Target: DinB-like domain-containing protein from unclassified Chloroflexota

Target sequence: MHTRDEAWGALDSGFKTFMDTMGQLTEEELTSRPVVGKWSVKDVVAHVWSLMEEAARTVKAWDGRRPWQEGVAFDDEWNERHVREKEALALIAVVDGLTGAHRQLMHLLDVAEDEALAVVAKDPKGEEMPLVDYFYAMAQYYNDHVNDLKAYQDHCLECD

Starting nanobody, numbered sequentially along the chain: QVQLVESGGGLVQAGGSLRLSCAASGSGVDINLMGWYRQAPGKQRDFLAVIIWEDFTFYADSVKGRFTISRDNAKNTAYLQMNSLKVEDTAVYYCAASGFDDYGTLYWGQGTQVTVSS

Predicted structure:
């Protein structure tokens, strides 16, 4: 079981690395070329925004009595729907959405009692863990998508 | 509710500089994002620059290197330093902001005119 400070540090570091990596790209690079399937970088940001909002909902429902039963499995259909729902937004509105969702998640971690952080429940994928480990696991979505952004950047250096 | 007031617009010769300010106000305002857009006659509103979170910045390609966004968090004020101005920079410049309580929604100022003469 991770500590509160370990989960906090992982989320903080993951978010900052994701934001720094995105900030190295031009607006054209962020919006024009697919980097994951059909998704642009803007679409990846919209996806991570949607994941962090769902993480906040999951945290708020974390009671240890029953598994989370909502049909949120982060499958391809769920992911695509949430990206499409944000498609018309300007780039900076999508970035704003991510930063707001991240702040909400960090706030939930900050105000959670130690007893609450130790509560074991099933996450949306059915994996049992204490709440603090769920927070820690969310940080890995930042790290995974940082790798997507960096792979795009490496490919396009040869395009020019 | 966030209220935004732009200032610093005016007439400037090509090659000159201008500094825009945007002050955000409202009861208990906790600002996440402040940014600048512009709109030339008959055009859509174009993104220019944004400063967000712990001073992460993003710039439109057309202004990168010429424009610098900054902010003073104690005053809830963002600044856009515009150097090497061109006639095509002539537009109404709008401030945008979001609060942490209603992220994903942008508030807009009334705009300030910038006119660059040749």
């Amino acid at each position: 079981m991770h500590t509160r400070d370990e989960a906090w540090g992982a989320l903080d570091s993951g978010f900052k690395t994701f934001m720094d990596t995105m900030g190295q790209l031009t607006e054209e690079e962020l919006t024009s070329r697919p980097v994951v399937g059909k998704w642009s970088v803007k679409d990846v940001v919209a996806h991570v925004w949607s994941l962090m909002e769902e993480a906040a909902r999951t945290v708020k429902a974390w009671d240890g009595r029953r598994p989370w039963q909502e049909g949120v499995a982060f499958d391809d259909e769920w992911n695509e729907r949430h990206v499409r729902e944000k498609e018309a937004l300007a780039l900076i509105a999508v970035v704003d959405g991510l930063t707001g969702a991240h702040r909400q998640l960090m706030h939930l971690l900050d105000v959670a009692e130690d007893e609450a952080l130790a509560v074991v429940a099933k996450d949306p994928k059915g994996e049992e863990m204490p709440l603090v480990d769920y927070f820690y696991a969310m940080a890995q979505y930042y790290n995974d998508h940082v790798n997507d952004l960096k792979a795009y950047q490496d490919h396009c250096l040869e395009c020019d | 509710q966030v209220q935004l007031v732009e200032s610093g617009g005016g007439l400037v010769q090509a090659g000159g500089s201008l500094r825009l300010s945007c002050a955000a106000s409202g009861s208990g305002v906790d600002i996440n994002l402040m940014g600048w857009y512009r709109q030339a006659p008959g055009k859509q509103r174009d993104f220019l620059a944004v400063i967000i979170w712990e001073d992460f910045t993003f710039y439109a390609d057309s202004v990168k290197g010429r424009f610098t966004i900054s902010r003073d968090n104690a005053k809830n004020t963002a600044y856009l330093q515009m150097n090497s101005l061109k006639v095509e920079d002539t537009a109404v410049y709008y401030c945008a902001a979001s609060g942490f309580d209603d992220y994903g929604t942008l508030y807009w100022g009334q705009g300030t005119q910038v006119t660059v003469s040749s």

All structures and binding effects here are computed, so however plausible they seem, none has been measured.

## Design 1: D30N, F58W, G104S

True or false: D30N, F58W and G104S together cost the binder some of its binding.

Prediction: True, a great deal is lost. The pose shifts, and the binder gives up both the salt bridge from CDR1's D30 to target R103 and the backbone hydrogen bond from CDR3's G104 to target D96. In CDR2, the bulkier W58 trades target M19 for V95. No one mutation can be blamed. The starting sequence remains the template, the best design so far, on which the next is built.

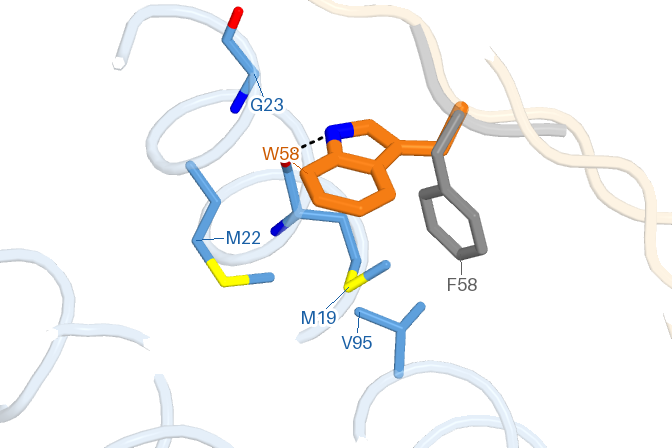
F58W beside target M19, M22, G23 and V95, with the old binder laid onto the new pose, the old side chain gray, the new one orange and target residues blue. Here and below, any dashes link polar atoms that lie close in one sampled model; the text goes by what most predictions agree on, which may be fewer bonds.

## Design 2: F100I

What is the effect of F100I on binding?

Prediction: Neutral. Isoleucine packs against target R103 as phenylalanine does, suggesting that this CDR3 contact needs no aromatic ring. The template keeps F100.

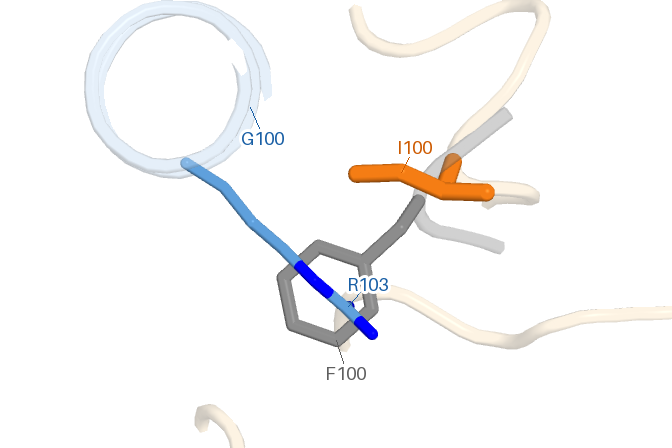
F100I with target G100 and R103.

## Design 3: N32Y, F58L, F100K

Does the N32Y, F58L, F100K variant outperform the template at binding?

Prediction: No, it underperforms. In CDR1, Y32 still hydrogen-bonds to target D96 and reaches the G100 backbone, but only packs on T99, to which N32 hydrogen-bonds. The smaller L58 loses target M19. K100 scarcely meets target R103, possibly because both are positive. Any of these could contribute, and none is kept.

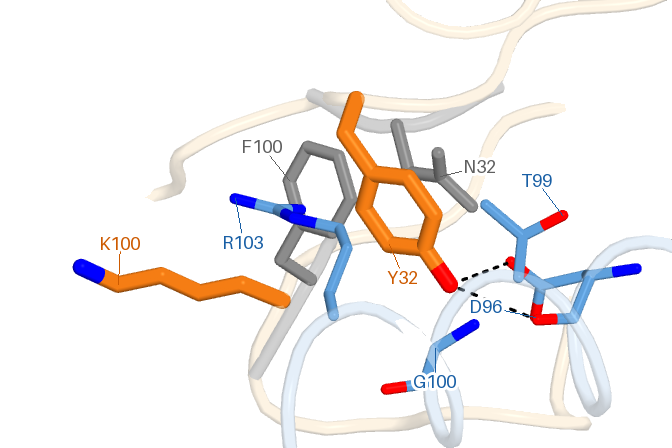
N32Y and F100K with target D96, T99, G100 and R103.

## Design 4: W53Y

Does the W53Y variant bind less well than the template?

Prediction: No, it binds better. This CDR2 ring still packs on target F15 and R103, while exchanging H102 for T99. Binder N32 moves a hydrogen bond from target T99 to R103, and binder I52 reaches target M19. The smaller ring may let its neighbors settle more comfortably against the helices. This becomes the template.

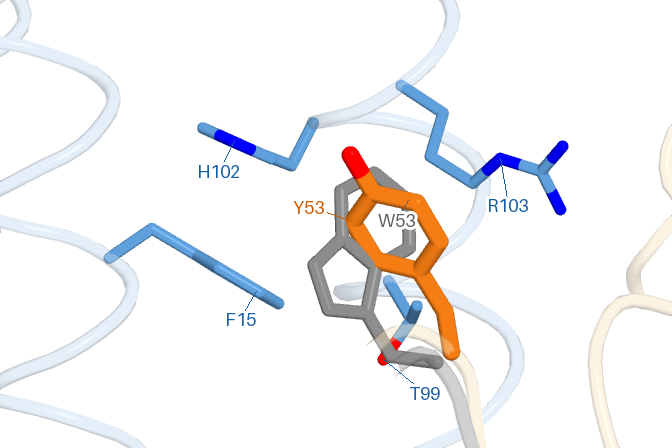
W53Y with target F15, T99, H102 and R103.

## Design 5: Y103V

Is the Y103V variant worth pursuing for binding?

Prediction: No, it binds worse. CDR3's Y103 lies across target G97, G100 and A101 and hydrogen-bonds to E53 and Q104. Valine packs only on target D96 and G97. Those small glycines and alanine probably offer a flat bed for a ring, and valine has neither the reach nor the hydroxyl. Y103 stays.

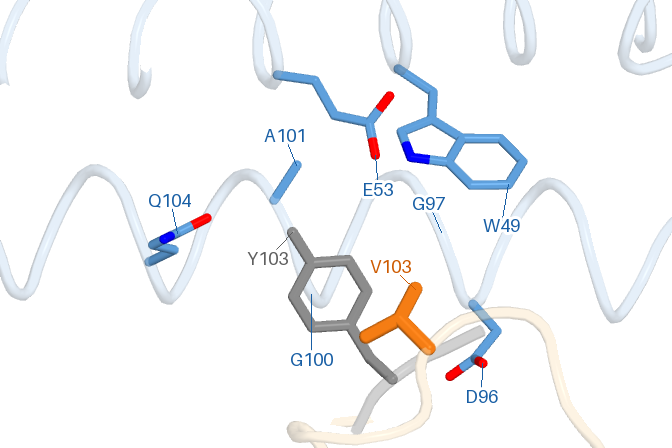
Y103V with target E53, D96, G97, G100, A101 and Q104.

## Design 6: D30S, L33F, Y103I

True or false: combining D30S, L33F and Y103I weakens binding.

Prediction: True, and severely. S30 loses the salt bridge to target R103, and CDR1's F33 keeps target D96 but leaves I92. Of tyrosine's target partners, I103 retains only G100, with no hydrogen bonds. The losses may add up, though their shares are unknown. The template is unchanged.

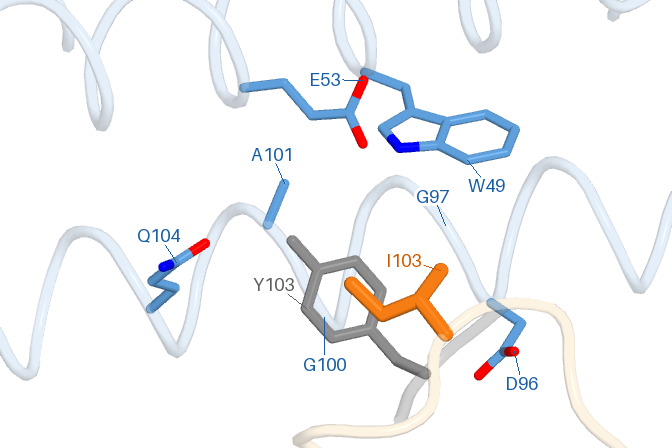
Y103I with target E53, G97, G100, A101 and Q104.

## Design 7: I52T

What does I52T do to binding?

Prediction: Positive. This CDR2 residue moves its packing from target M19 to T99. Binder N32 regains its hydrogen bond to target T99, L33 reaches target V95, and E54 replaces Y53 against target F15. A smaller, polar side chain may suit the surroundings of T99, though the gain could lie in these rearrangements. I52T joins W53Y in the template.

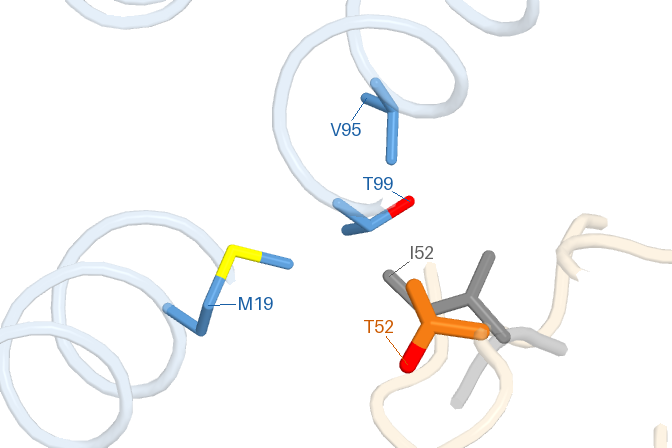
I52T with target M19, V95 and T99.

## Design 8: D30E, F100E, Y103L

Does the D30E, F100E, Y103L variant bind better than the template?

Prediction: No, it falls far short. E30 and E100 both form salt bridges with target R103, but E100 loses phenylalanine's packing on target Q104, and L103 loses target A101 and the hydrogen bond to E53. An extra charge pair does not rescue this combination, and all three mutations are dropped.

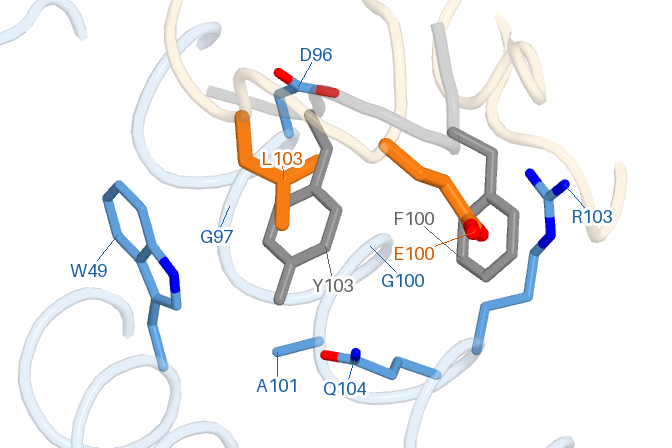
Y103L and F100E with target G97, G100, A101, R103 and Q104.

## Design 9: L106F

Is binding any weaker with L106F than in the template?

Prediction: No, it binds about as well. CDR3's L106 only grazes target I92 and D96, whereas phenylalanine packs on both and on A93. Binder L33 and Y37 lose their hold on target I92, however, which may cancel the gain. The template keeps L106.

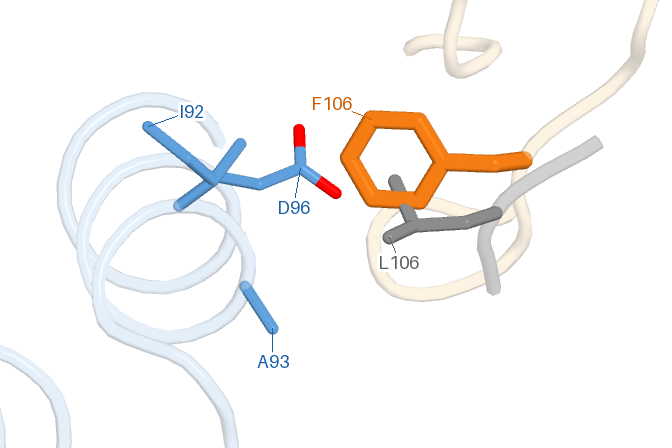
L106F with target I92, A93 and D96.

## Design 10: L33V

Does L33V merit pursuing for binding?

Prediction: Not by itself; binding is essentially unchanged. Valine covers the same target I92, V95 and D96 as leucine, so a shorter hydrophobic side chain seems sufficient. Small additions elsewhere, such as framework F47 meeting target L91, bring no clear benefit. The template keeps L33.

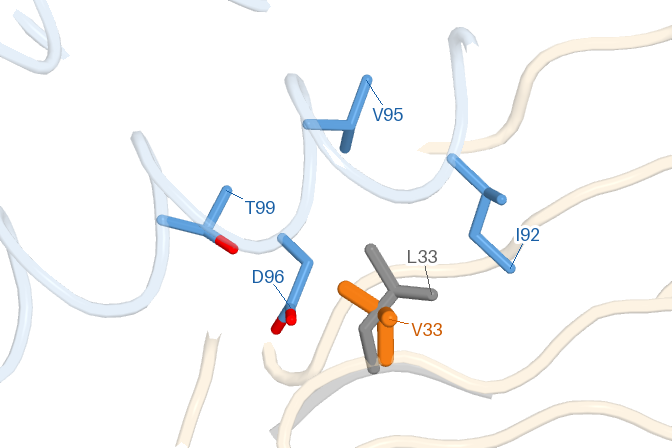
L33V with target I92, V95, D96 and T99.

## Design 11: L33D

True or false: L33D costs the binder some binding.

Prediction: False; binding is retained. Aspartate gives up target I92 and V95 and sits near the like charge of D96, while binder D30 loses its salt bridge. New hydrogen bonds, from D33's backbone to target D96 and from its side chain to T99, may compensate. The mutation is not adopted.

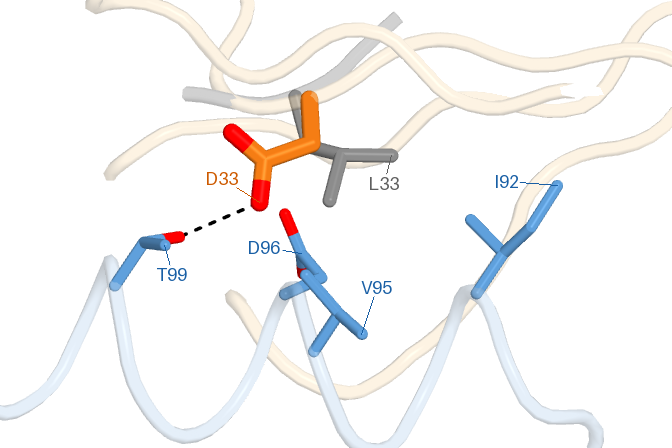
L33D with target I92, V95, D96 and T99.

## Design 12: Y59V

How does Y59V affect binding?

Prediction: Neutral. CDR2's Y59 just brushes target E27, and valine makes no lasting contact, so this side chain appears to contribute little. Y59 stays.

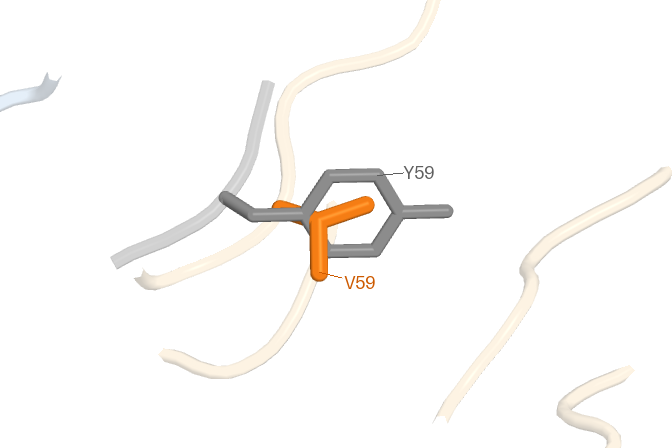
Y59V, with no target residue close enough to be drawn.

## Design 13: N32T

Does the N32T variant outperform the template?

Prediction: No, it binds worse. N32 hydrogen-bonds to target T99, R103 and both the side chain and backbone of D96. Threonine keeps only the bond to the D96 side chain and merely packs on R103. Binder E54 also replaces D30 as the salt-bridge partner of target R103. Asparagine's amide, both donor and acceptor, seems better suited to this network and is retained.

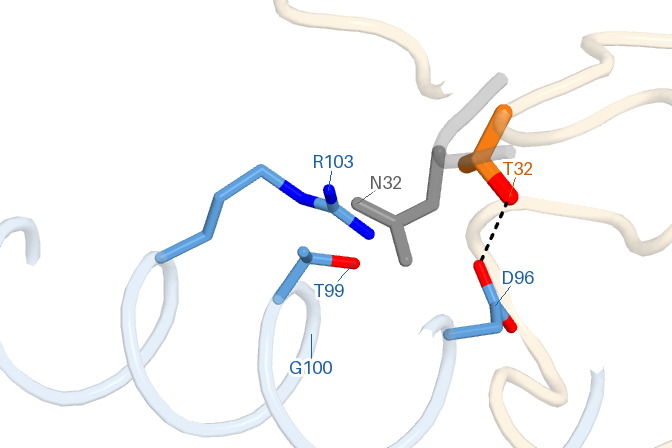
N32T with target D96, T99, G100 and R103.

## Design 14: D30S

Does the D30S variant bind less well than the template?

Prediction: Yes, less well. The salt bridge to target R103 becomes an uncharged hydrogen bond. With no other contacts changing, the lost charge is the likely cause. D30 stays.

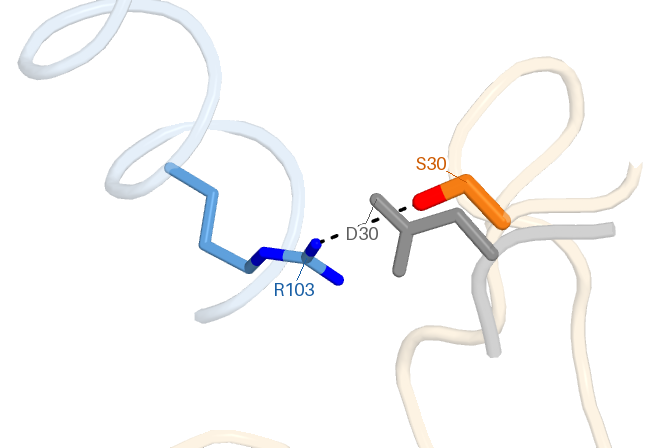
D30S with target R103.

## Design 15: D30L

Is D30L worth pursuing for binding?

Prediction: No, it binds far worse. Leucine makes no stable contact with the target, and binder L33 and F100 lose target V95 and Q104, respectively. Unlike serine, leucine cannot even hydrogen-bond to target R103, which may explain the steeper fall. It is discarded.

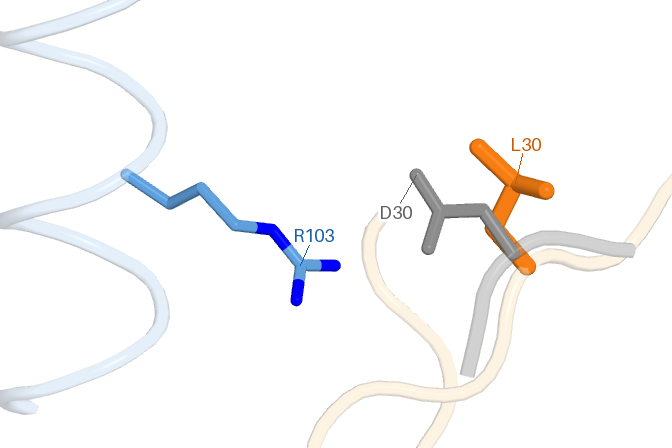
D30L with target R103.

## Design 16: L33Y

True or false: L33Y reduces binding.

Prediction: True, by a wide margin. Leucine packs on target I92, V95 and D96, but with tyrosine the complex cannot be placed reliably, so its contacts are uncertain. Since valine and aspartate are tolerated, the ring may simply be too large. The template keeps L33.

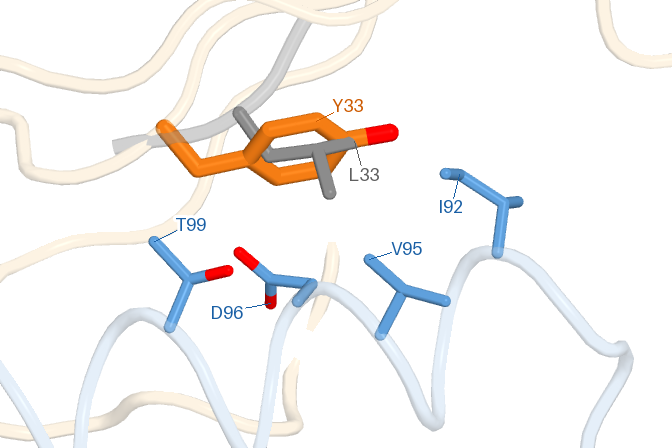
L33Y with target I92, V95, D96 and T99.

## Design 17: V50I, Y53K, F58V

What is the joint effect of V50I, Y53K and F58V on binding?

Prediction: Negative. In CDR2, I50 adds target V95 to its contact with I92. K53, however, replaces ring packing on target R103 with a nearby like charge, and V58 leaves target M19, M22 and G23 for E27 and L30. Repulsion and lost packing are both plausible causes. None of the three is kept.

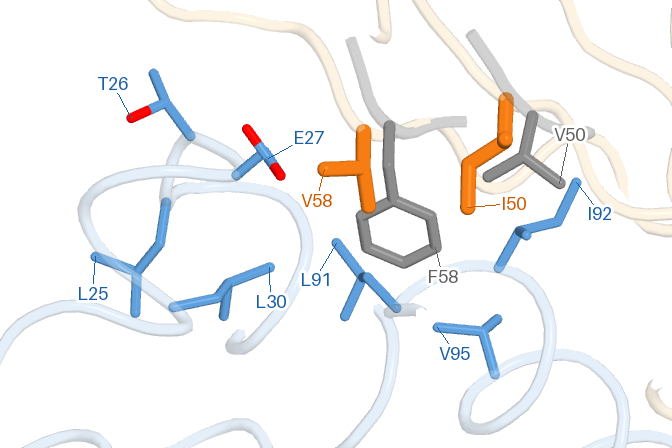
F58V and V50I with target E27, L30, I92 and V95.

## Design 18: L33V, G104H, L106F

Does the L33V, G104H, L106F variant beat the template at binding?

Prediction: Yes, it outperforms. V33 preserves leucine's contacts, and F106 packs on target I92, A93 and D96. H104 trades glycine's backbone hydrogen bond to target D96 for packing on W49. L33V and L106F are each neutral alone, but G104H is never tested alone, so the gain could come from histidine or from the combination. All three are carried forward.

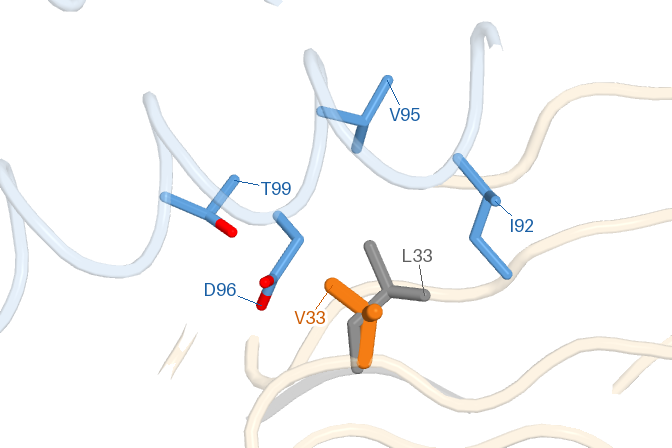
L33V with target I92, V95, D96 and T99.

## What the target wants

The best design carries L33V, I52T, W53Y, G104H and L106F. It has a confidently modelled interface and is predicted to bind far better than the starting nanobody.

Final sequence: QVQLVESGGGLVQAGGSLRLSCAASGSGVDINVMGWYRQAPGKQRDFLAVITYEDFTFYADSVKGRFTISRDNAKNTAYLQMNSLKVEDTAVYYCAASGFDDYHTFYWGQGTQVTVSS

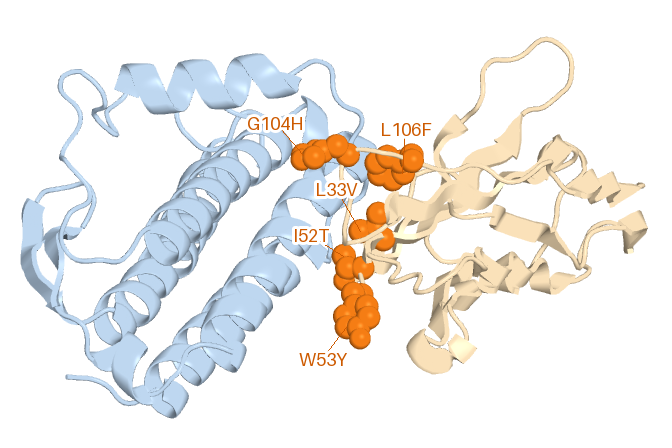
The whole final complex, with the target pale blue, the binder pale orange and side chains that differ from the start as orange spheres.

The predictions favor polar partners for target D96, T99 and R103: aspartate at binder position 30 for the salt bridge and asparagine at 32 for the hydrogen-bond network. Nearby, they prefer threonine to isoleucine at 52 and tyrosine to tryptophan at 53. Binder position 103 does best with tyrosine, which covers target G100 and hydrogen-bonds to E53.

Hydrophobic packing supplies much of the rest. Binder V33, Y37, V50 and F106 surround target I92, while binder F56 and F58 cover the helix bearing target M19. Binder H104 against target W49 is favored as part of its combination. Positions 59 and 100 each tolerate an aliphatic replacement.

The predictions argue against removing the charge at binder position 30, placing threonine at 32, putting a large ring at 33, or making 103 aliphatic. Lysines facing target R103 and replacements for binder F58 also look unpromising, although they appear only alongside other mutations.